# Side-chain recognition between a nanobody and ferrous iron transport protein A

The target is an archaeal ferrous iron transport protein A, and the binder is a 115-residue nanobody, numbered sequentially along its chain rather than by an antibody scheme.

Target sequence: MTMLLDDMNINNEAKVVAITEPALRTHLLKMGVHEGMIIEVLQRVAKGPMLLRAGSQEIAIGNAHLRKIEVELSGLS

Starting design: QVQLQESGGGLVQPGGSLRLSCAASGSSISSYIVGWYRQPPGKQREWVATILTSGSTHYADSVKGRFAISRDNAKNTVYLQMNDLKPEDTAVYYCNAVRRYVNSWGQGTQVTVSS

Computed backbone of the complex, before any changes:
Amino acid sequence: MTMLLDDMNINNEAKVVAITEPALRTHLLKMGVHEGMIIEVLQRVAKGPMLLRAGSQEIAIGNAHLRKIEVELSGLS
Amino acid sequence: QVQLQESGGGLVQPGGSLRLSCAASGSSISSYIVGWYRQPPGKQREWVATILTSGSTHYADSVKGRFAISRDNAKNTVYLQMNDLKPEDTAVYYCNAVRRYVNSWGQGTQVTVSS
């Protein structure tokens, strides 16, 4: 089941499933974030960017972009 | 565990400047994403500025051009330089240090901007 990155909370881990805007996808790829990547939410405070760990990198994603990124929560498997 | 102590708050007139300090102990501040957040009277805590471990900086729209976040690894301290202060900048300012499995907050420092 997919959900939006906007809906994730601190300490959630998820796989990036889709980045629906091509320009955003290209921008995130330059920052090292792509579909298929596992990400972990490090910090989320209202009106601020979501802070993520993606591999060995840290990424700040602006609040306006969070509804444009689809994720699948990492399994409880 | 990293412990954070903010300082540098106070009462200042509109248009004035303050520099906040976030002194870290127990761990090197350079290994954390560090941010400044603020809680205005009667409102929720809101983001102000962030410095990534790479040194890249990010700011809320309401403070761009007026505030600057910086890091001094030798002093194990992160700063928030606040210029052209406005009454709406009145808040308790908190620093936050984050990395995988660690999310630490300071106790806050009061900034009051009033005539």

In the starting design, binder I33 of CDR1 and T53 of CDR2 rest against target E58, a strand residue to which T53 also hydrogen-bonds. In CDR3, N96 hydrogen-bonds to target Q43, V98 lies against target L42 and Q43, and R100 forms salt bridges with target E13 and E40. Framework residues meet a target loop, with Y37 and W105 on its V45 and W47 on its G48 and P49.

All structures and binding outcomes here are computed, and none has been checked by experiment. Each candidate is made from, and compared with, the running best, initially the starting design.

## L52K

Binder L52, in CDR2, only grazes target E58. Following L52K, predicted binding is greatly reduced. The candidate has no reliable pose. Although lysine could in principle pair with the glutamate, its charge may be poorly accommodated among the neighboring nonpolar groups.

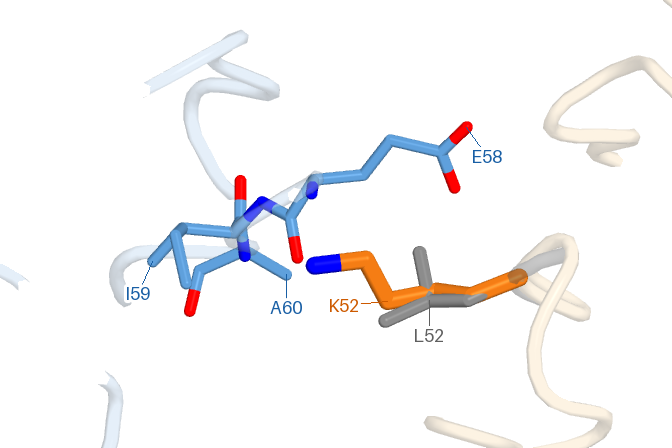
L52K laid onto the earlier design's pose near target E58, I59 and A60, with the old side chain gray, the new one orange and target residues blue. Dashes in these pictures mark polar contacts in a single prediction; a bond that most other predictions lack is treated as absent in the text.

## T50I+T53F

In CDR2, T50 brushes target L51, while T53 hydrogen-bonds to target E58. The predicted change for T50I+T53F is a decrease in binding, with no trustworthy placement. Phenylalanine lacks threonine's hydroxyl, a plausible cost, but either replacement could be responsible.

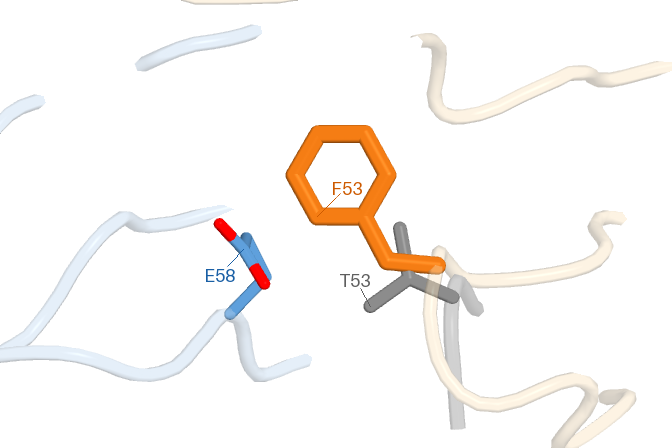
T53F beside target E58.

## T53R+V98F

Binder T53 bonds to target E58, and V98 lies against target L42 and Q43. In the prediction, T53R+V98F hurts binding severely and leaves the pose uncertain. Both side chains grow considerably, so crowding at either site is possible.

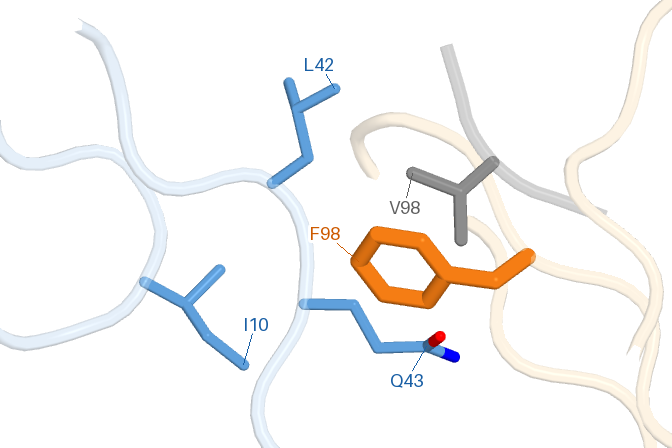
V98F with target I10, L42 and Q43.

## L52I

This replacement exchanges L52, in marginal contact with target E58, for its isomer. L52I is predicted to be a much worse binder, with no dependable pose. Size and hydrophobicity are conserved, which suggests that shape matters: isoleucine branches closer to the backbone.

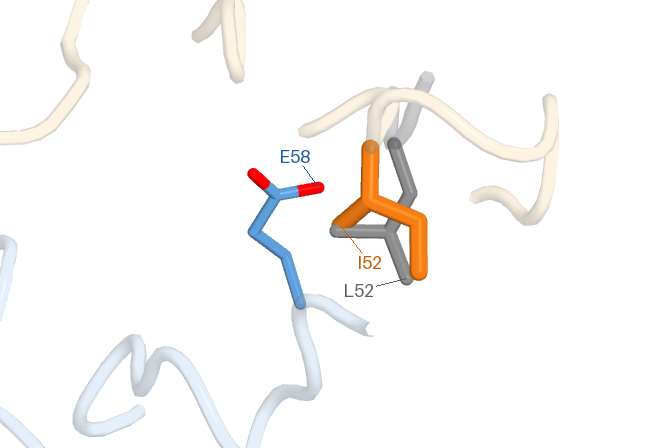
L52I near target E58.

## T53S+V98P

Here T53, the partner of target E58, loses a methyl group, and V98, against target L42 and Q43, becomes proline. Following T53S+V98P, modelled binding falls sharply, and no clear pose emerges. Serine keeps a hydroxyl, whereas proline removes a backbone NH and may distort CDR3, but their effects cannot be separated.

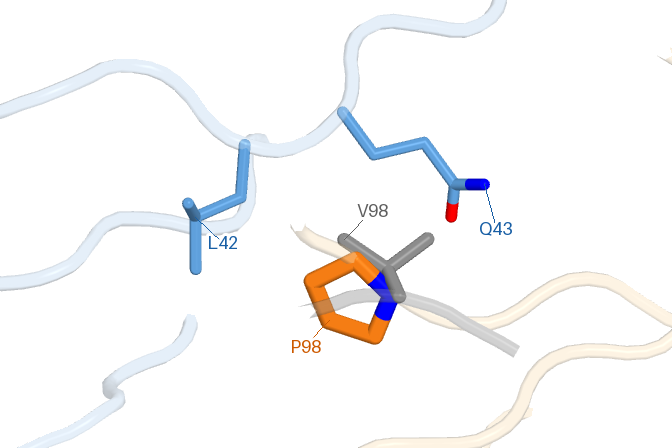
V98P with target L42 and Q43.

## R100G

Binder R100 pairs with target E13 and E40 and also touches target R53. The computed effect of R100G is a large decrease in binding, and the complex is not reliably placed. Glycine removes charge and contact surface while loosening the backbone, and any of these could contribute.

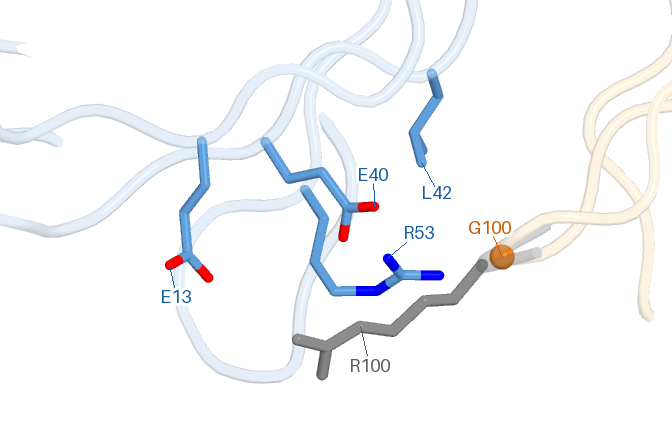
R100G with target E13, E40, L42 and R53.

## I33D

Binder I33 rests against target E58. Evaluated by prediction, I33D hurts binding greatly and yields no credible pose. A carboxylate near that glutamate probably brings repulsion as well as a loss of nonpolar contact. The starting design remains the running best.

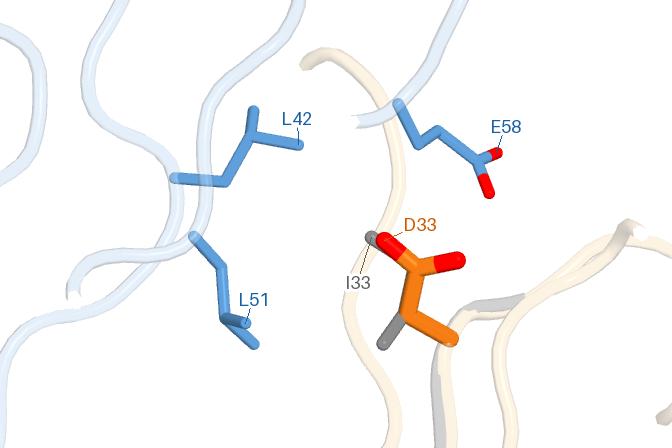
I33D laid onto the earlier design's pose near target L42, L51 and E58.

## L52F

An aromatic ring now replaces L52, which merely skims target E58. L52F is predicted to be a better binder and becomes the running best.

F52 lies across target L51 and the strand residues E58, I59 and A60. Its broad, flat ring probably covers surface that leucine, isoleucine and lysine fit less well. Elsewhere, binder E46 gains contact with target K47, and binder W47 forms a backbone-to-backbone hydrogen bond with the same residue. Binder V98 loses target L42.

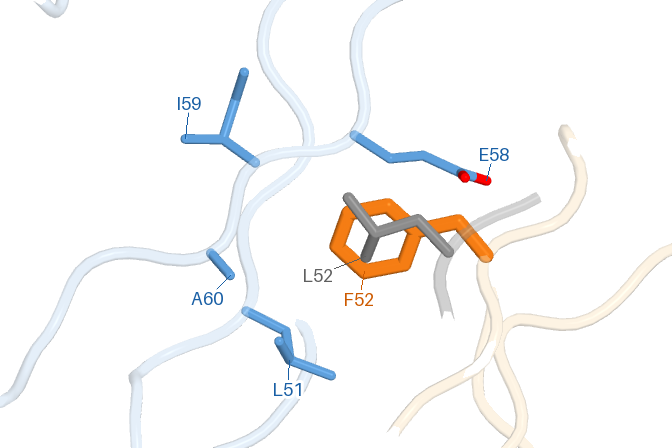
L52F with target L51, E58, I59 and A60.

## N103S

In the running best, N103 of CDR3 hydrogen-bonds to target Q43. Following N103S, predicted binding is reduced. S103 makes only faint contact with Q43, although binder V98 regains target L42. Serine is probably too short to reproduce the asparagine's bond.

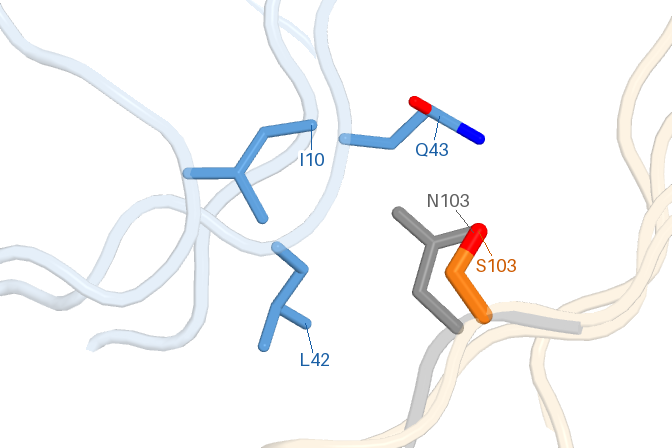
N103S with target I10, L42 and Q43.

## F52S

Binder F52 covers target L51, E58, I59 and A60. The predicted change for F52S is a steep decrease in binding, without a dependable pose. A small polar side chain presumably leaves this largely nonpolar patch uncovered.

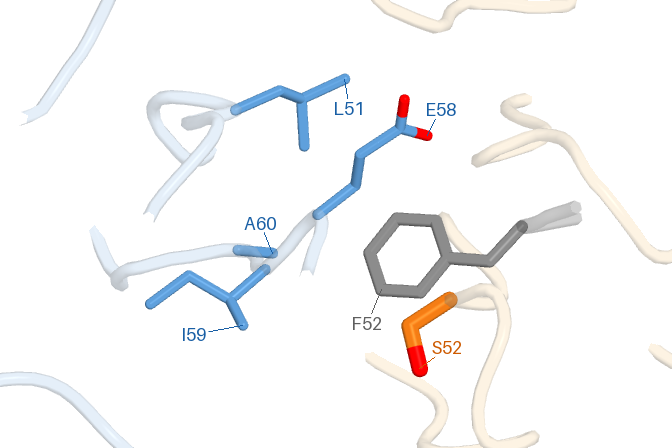
F52S with target L51, E58, I59 and A60.

## R100Q+Y101W

In CDR3, R100 forms salt bridges with target E13 and E40, and Y101 lightly touches target N11 and E40. In the prediction, R100Q+Y101W neither clearly helps nor hurts binding, so it is not carried forward.

Q100 gives up the salt bridges and lies against target R53, W101 keeps the same light contacts, and binder R45 reaches target V45. The salt bridges thus appear dispensable in this setting. Glutamine may preserve bulk and backbone restraint that glycine lacks, though tryptophan could also be compensating.

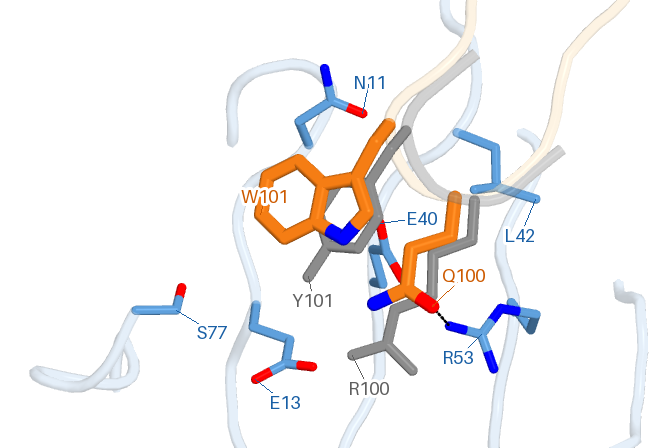
R100Q+Y101W with target N11, E13, E40, L42, R53 and S77.

## N103G

This replacement removes the side chain of N103, which hydrogen-bonds to target Q43. N103G is expected to be a far worse binder, and its pose is unresolved. Glycine fares worse than serine, perhaps because it adds flexibility to CDR3 on top of losing the bond.

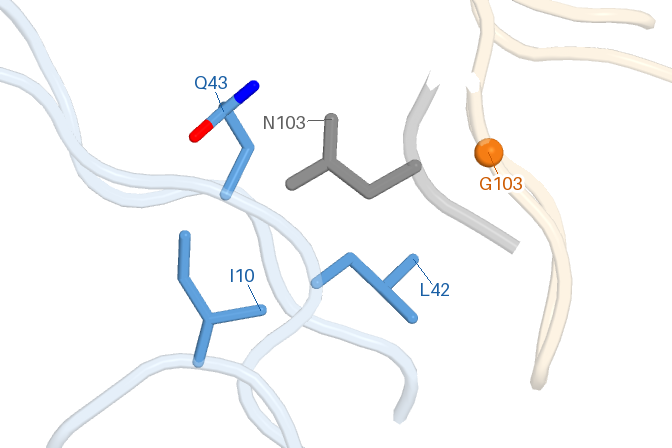
N103G laid onto the earlier design's pose near target I10, L42 and Q43.

## I33M

Binder I33, against target E58, becomes a longer, unbranched residue. Following I33M, modelled binding is reduced.

M33 contacts target L42 and L51 instead of E58. Binder E46 and W47 lose their interactions with target K47, and binder N103 loses its bond to target Q43. Methionine finds nonpolar partners, but seemingly by shifting the binder away from useful contacts elsewhere.

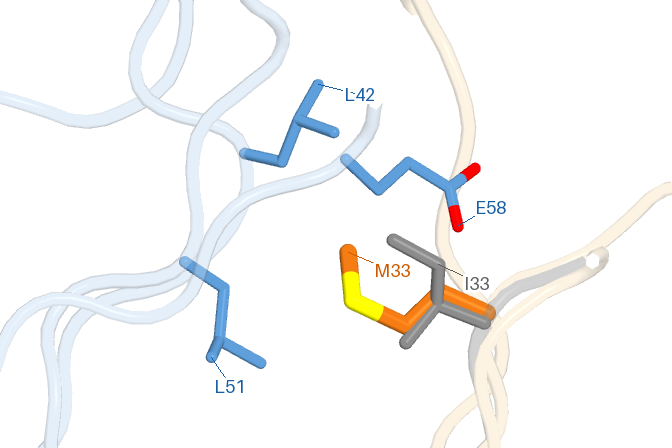
I33M with target L42, L51 and E58.

## N96Y+V98Y

Both residues meet target Q43, N96 through a hydrogen bond and V98 through close contact. The computed change for N96Y+V98Y is a large decrease in binding, with no convincing placement. The rings may crowd Q43 and disrupt its bonding, though neither can be blamed individually.

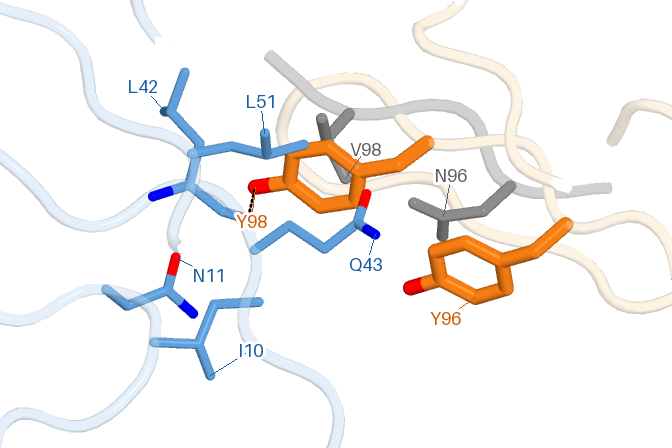
N96Y+V98Y with target I10, N11, L42, Q43 and L51.

## N96D

Binder N96, hydrogen-bonded to target Q43, changes from amide to carboxylate with little change in shape. N96D is predicted to hurt binding severely, and its pose is uncertain. Aspartate cannot donate a side-chain hydrogen bond, and its charge may be costly to bury.

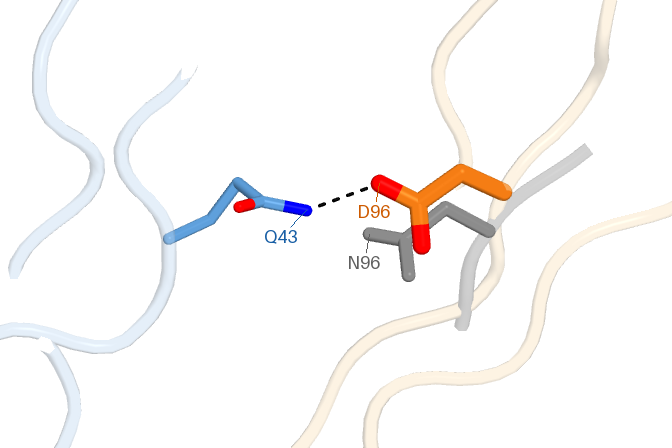
N96D beside target Q43.

## Y101M+N103S

Binder Y101 brushes target N11 and E40, while N103 bonds to target Q43. Y101M+N103S is modelled as a worse binder.

M101 settles against target N11, but S103 hardly reaches Q43, and binder R100 loses its salt bridge with target E13. Binder R45 and V98 gain target V45 and L42, respectively. N103S is unfavorable by itself, so it may account for the decline, which methionine does not reverse.

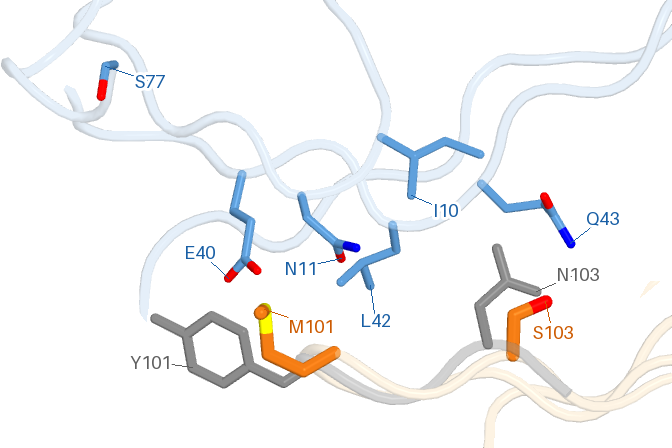
Y101M+N103S with target I10, N11, E40, L42, Q43 and S77.

## S54G+N96E

S54 of CDR2 grazes target E58, and N96 bonds to target Q43. Following S54G+N96E, predicted binding is greatly reduced, and no reliable pose is found. The result fits the poor tolerance of an acid seen with N96D, although glycine may contribute.

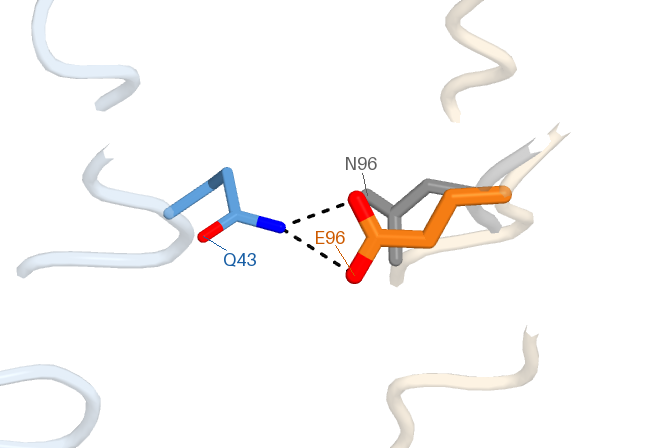
N96E beside target Q43.

## I33V+T50V

Binder I33 rests against target E58, while T50 has no steady target contact in the running best. The predicted change for I33V+T50V is an increase in binding, and this candidate becomes the running best.

V33 keeps the E58 contact, and V50 lightly touches target L51. Binder W47 loses target G48, and F52 loses target A60. These contacts do not readily explain the gain. Compact nonpolar side chains may fit well around F52, but neither replacement is tested alone.

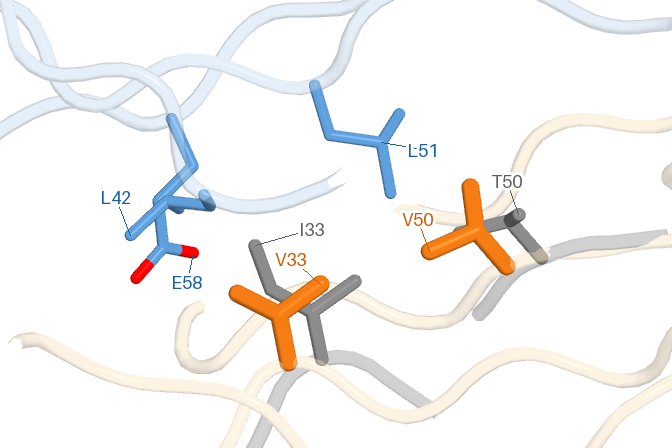
I33V+T50V with target L42, L51 and E58.

## The resulting design

The best design overall carries I33V+T50V+L52F. It is predicted to bind far better than the starting design, with moderate confidence in the modelled interface.

Final sequence: QVQLQESGGGLVQPGGSLRLSCAASGSSISSYVVGWYRQPPGKQREWVAVIFTSGSTHYADSVKGRFAISRDNAKNTVYLQMNDLKPEDTAVYYCNAVRRYVNSWGQGTQVTVSS

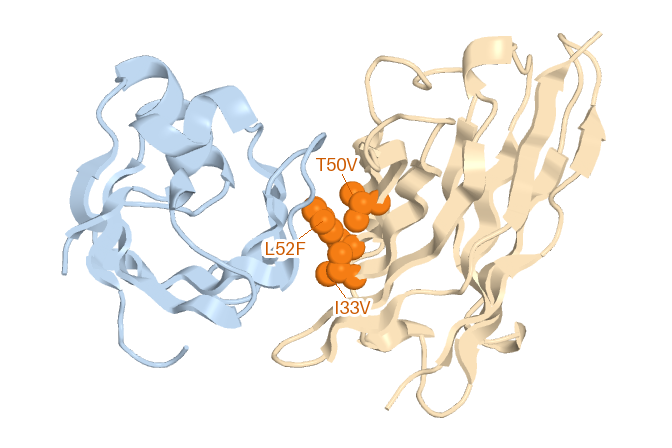
The whole final complex, with the target pale blue, the binder pale orange and side chains that differ from the start as orange spheres.

## What the target wants from a binder

Around target E58 and I59, the predictions favor phenylalanine at binder position 52, the only replacement that improves predicted binding on its own. Lysine, isoleucine and serine all fare badly there. Position 33 appears to suit a compact, branched nonpolar residue rather than aspartate or methionine, with V33 and V50 supported only as a pair. T53 hydrogen-bonds to E58 through both backbone and side chain.

At target Q43, the predictions favor neutral amides, namely binder N96 and N103, with V98 alongside. Acids at 96 and shorter residues at 103 are best avoided. Every candidate that changes T53 or V98 also fares worse, though always with another replacement present.

Binder R100 pairs with target E13 and E40, beside Y101 on target N11. The predictions tolerate glutamine at 100 together with tryptophan at 101, but disfavor glycine at 100. Finally, binder framework residues Y37, Q44, E46 and W47 hold the target loop from V45 to P49. They are not varied here, but their contacts shift with replacements elsewhere, so a new local contact needs to be weighed against the fit of the whole interface.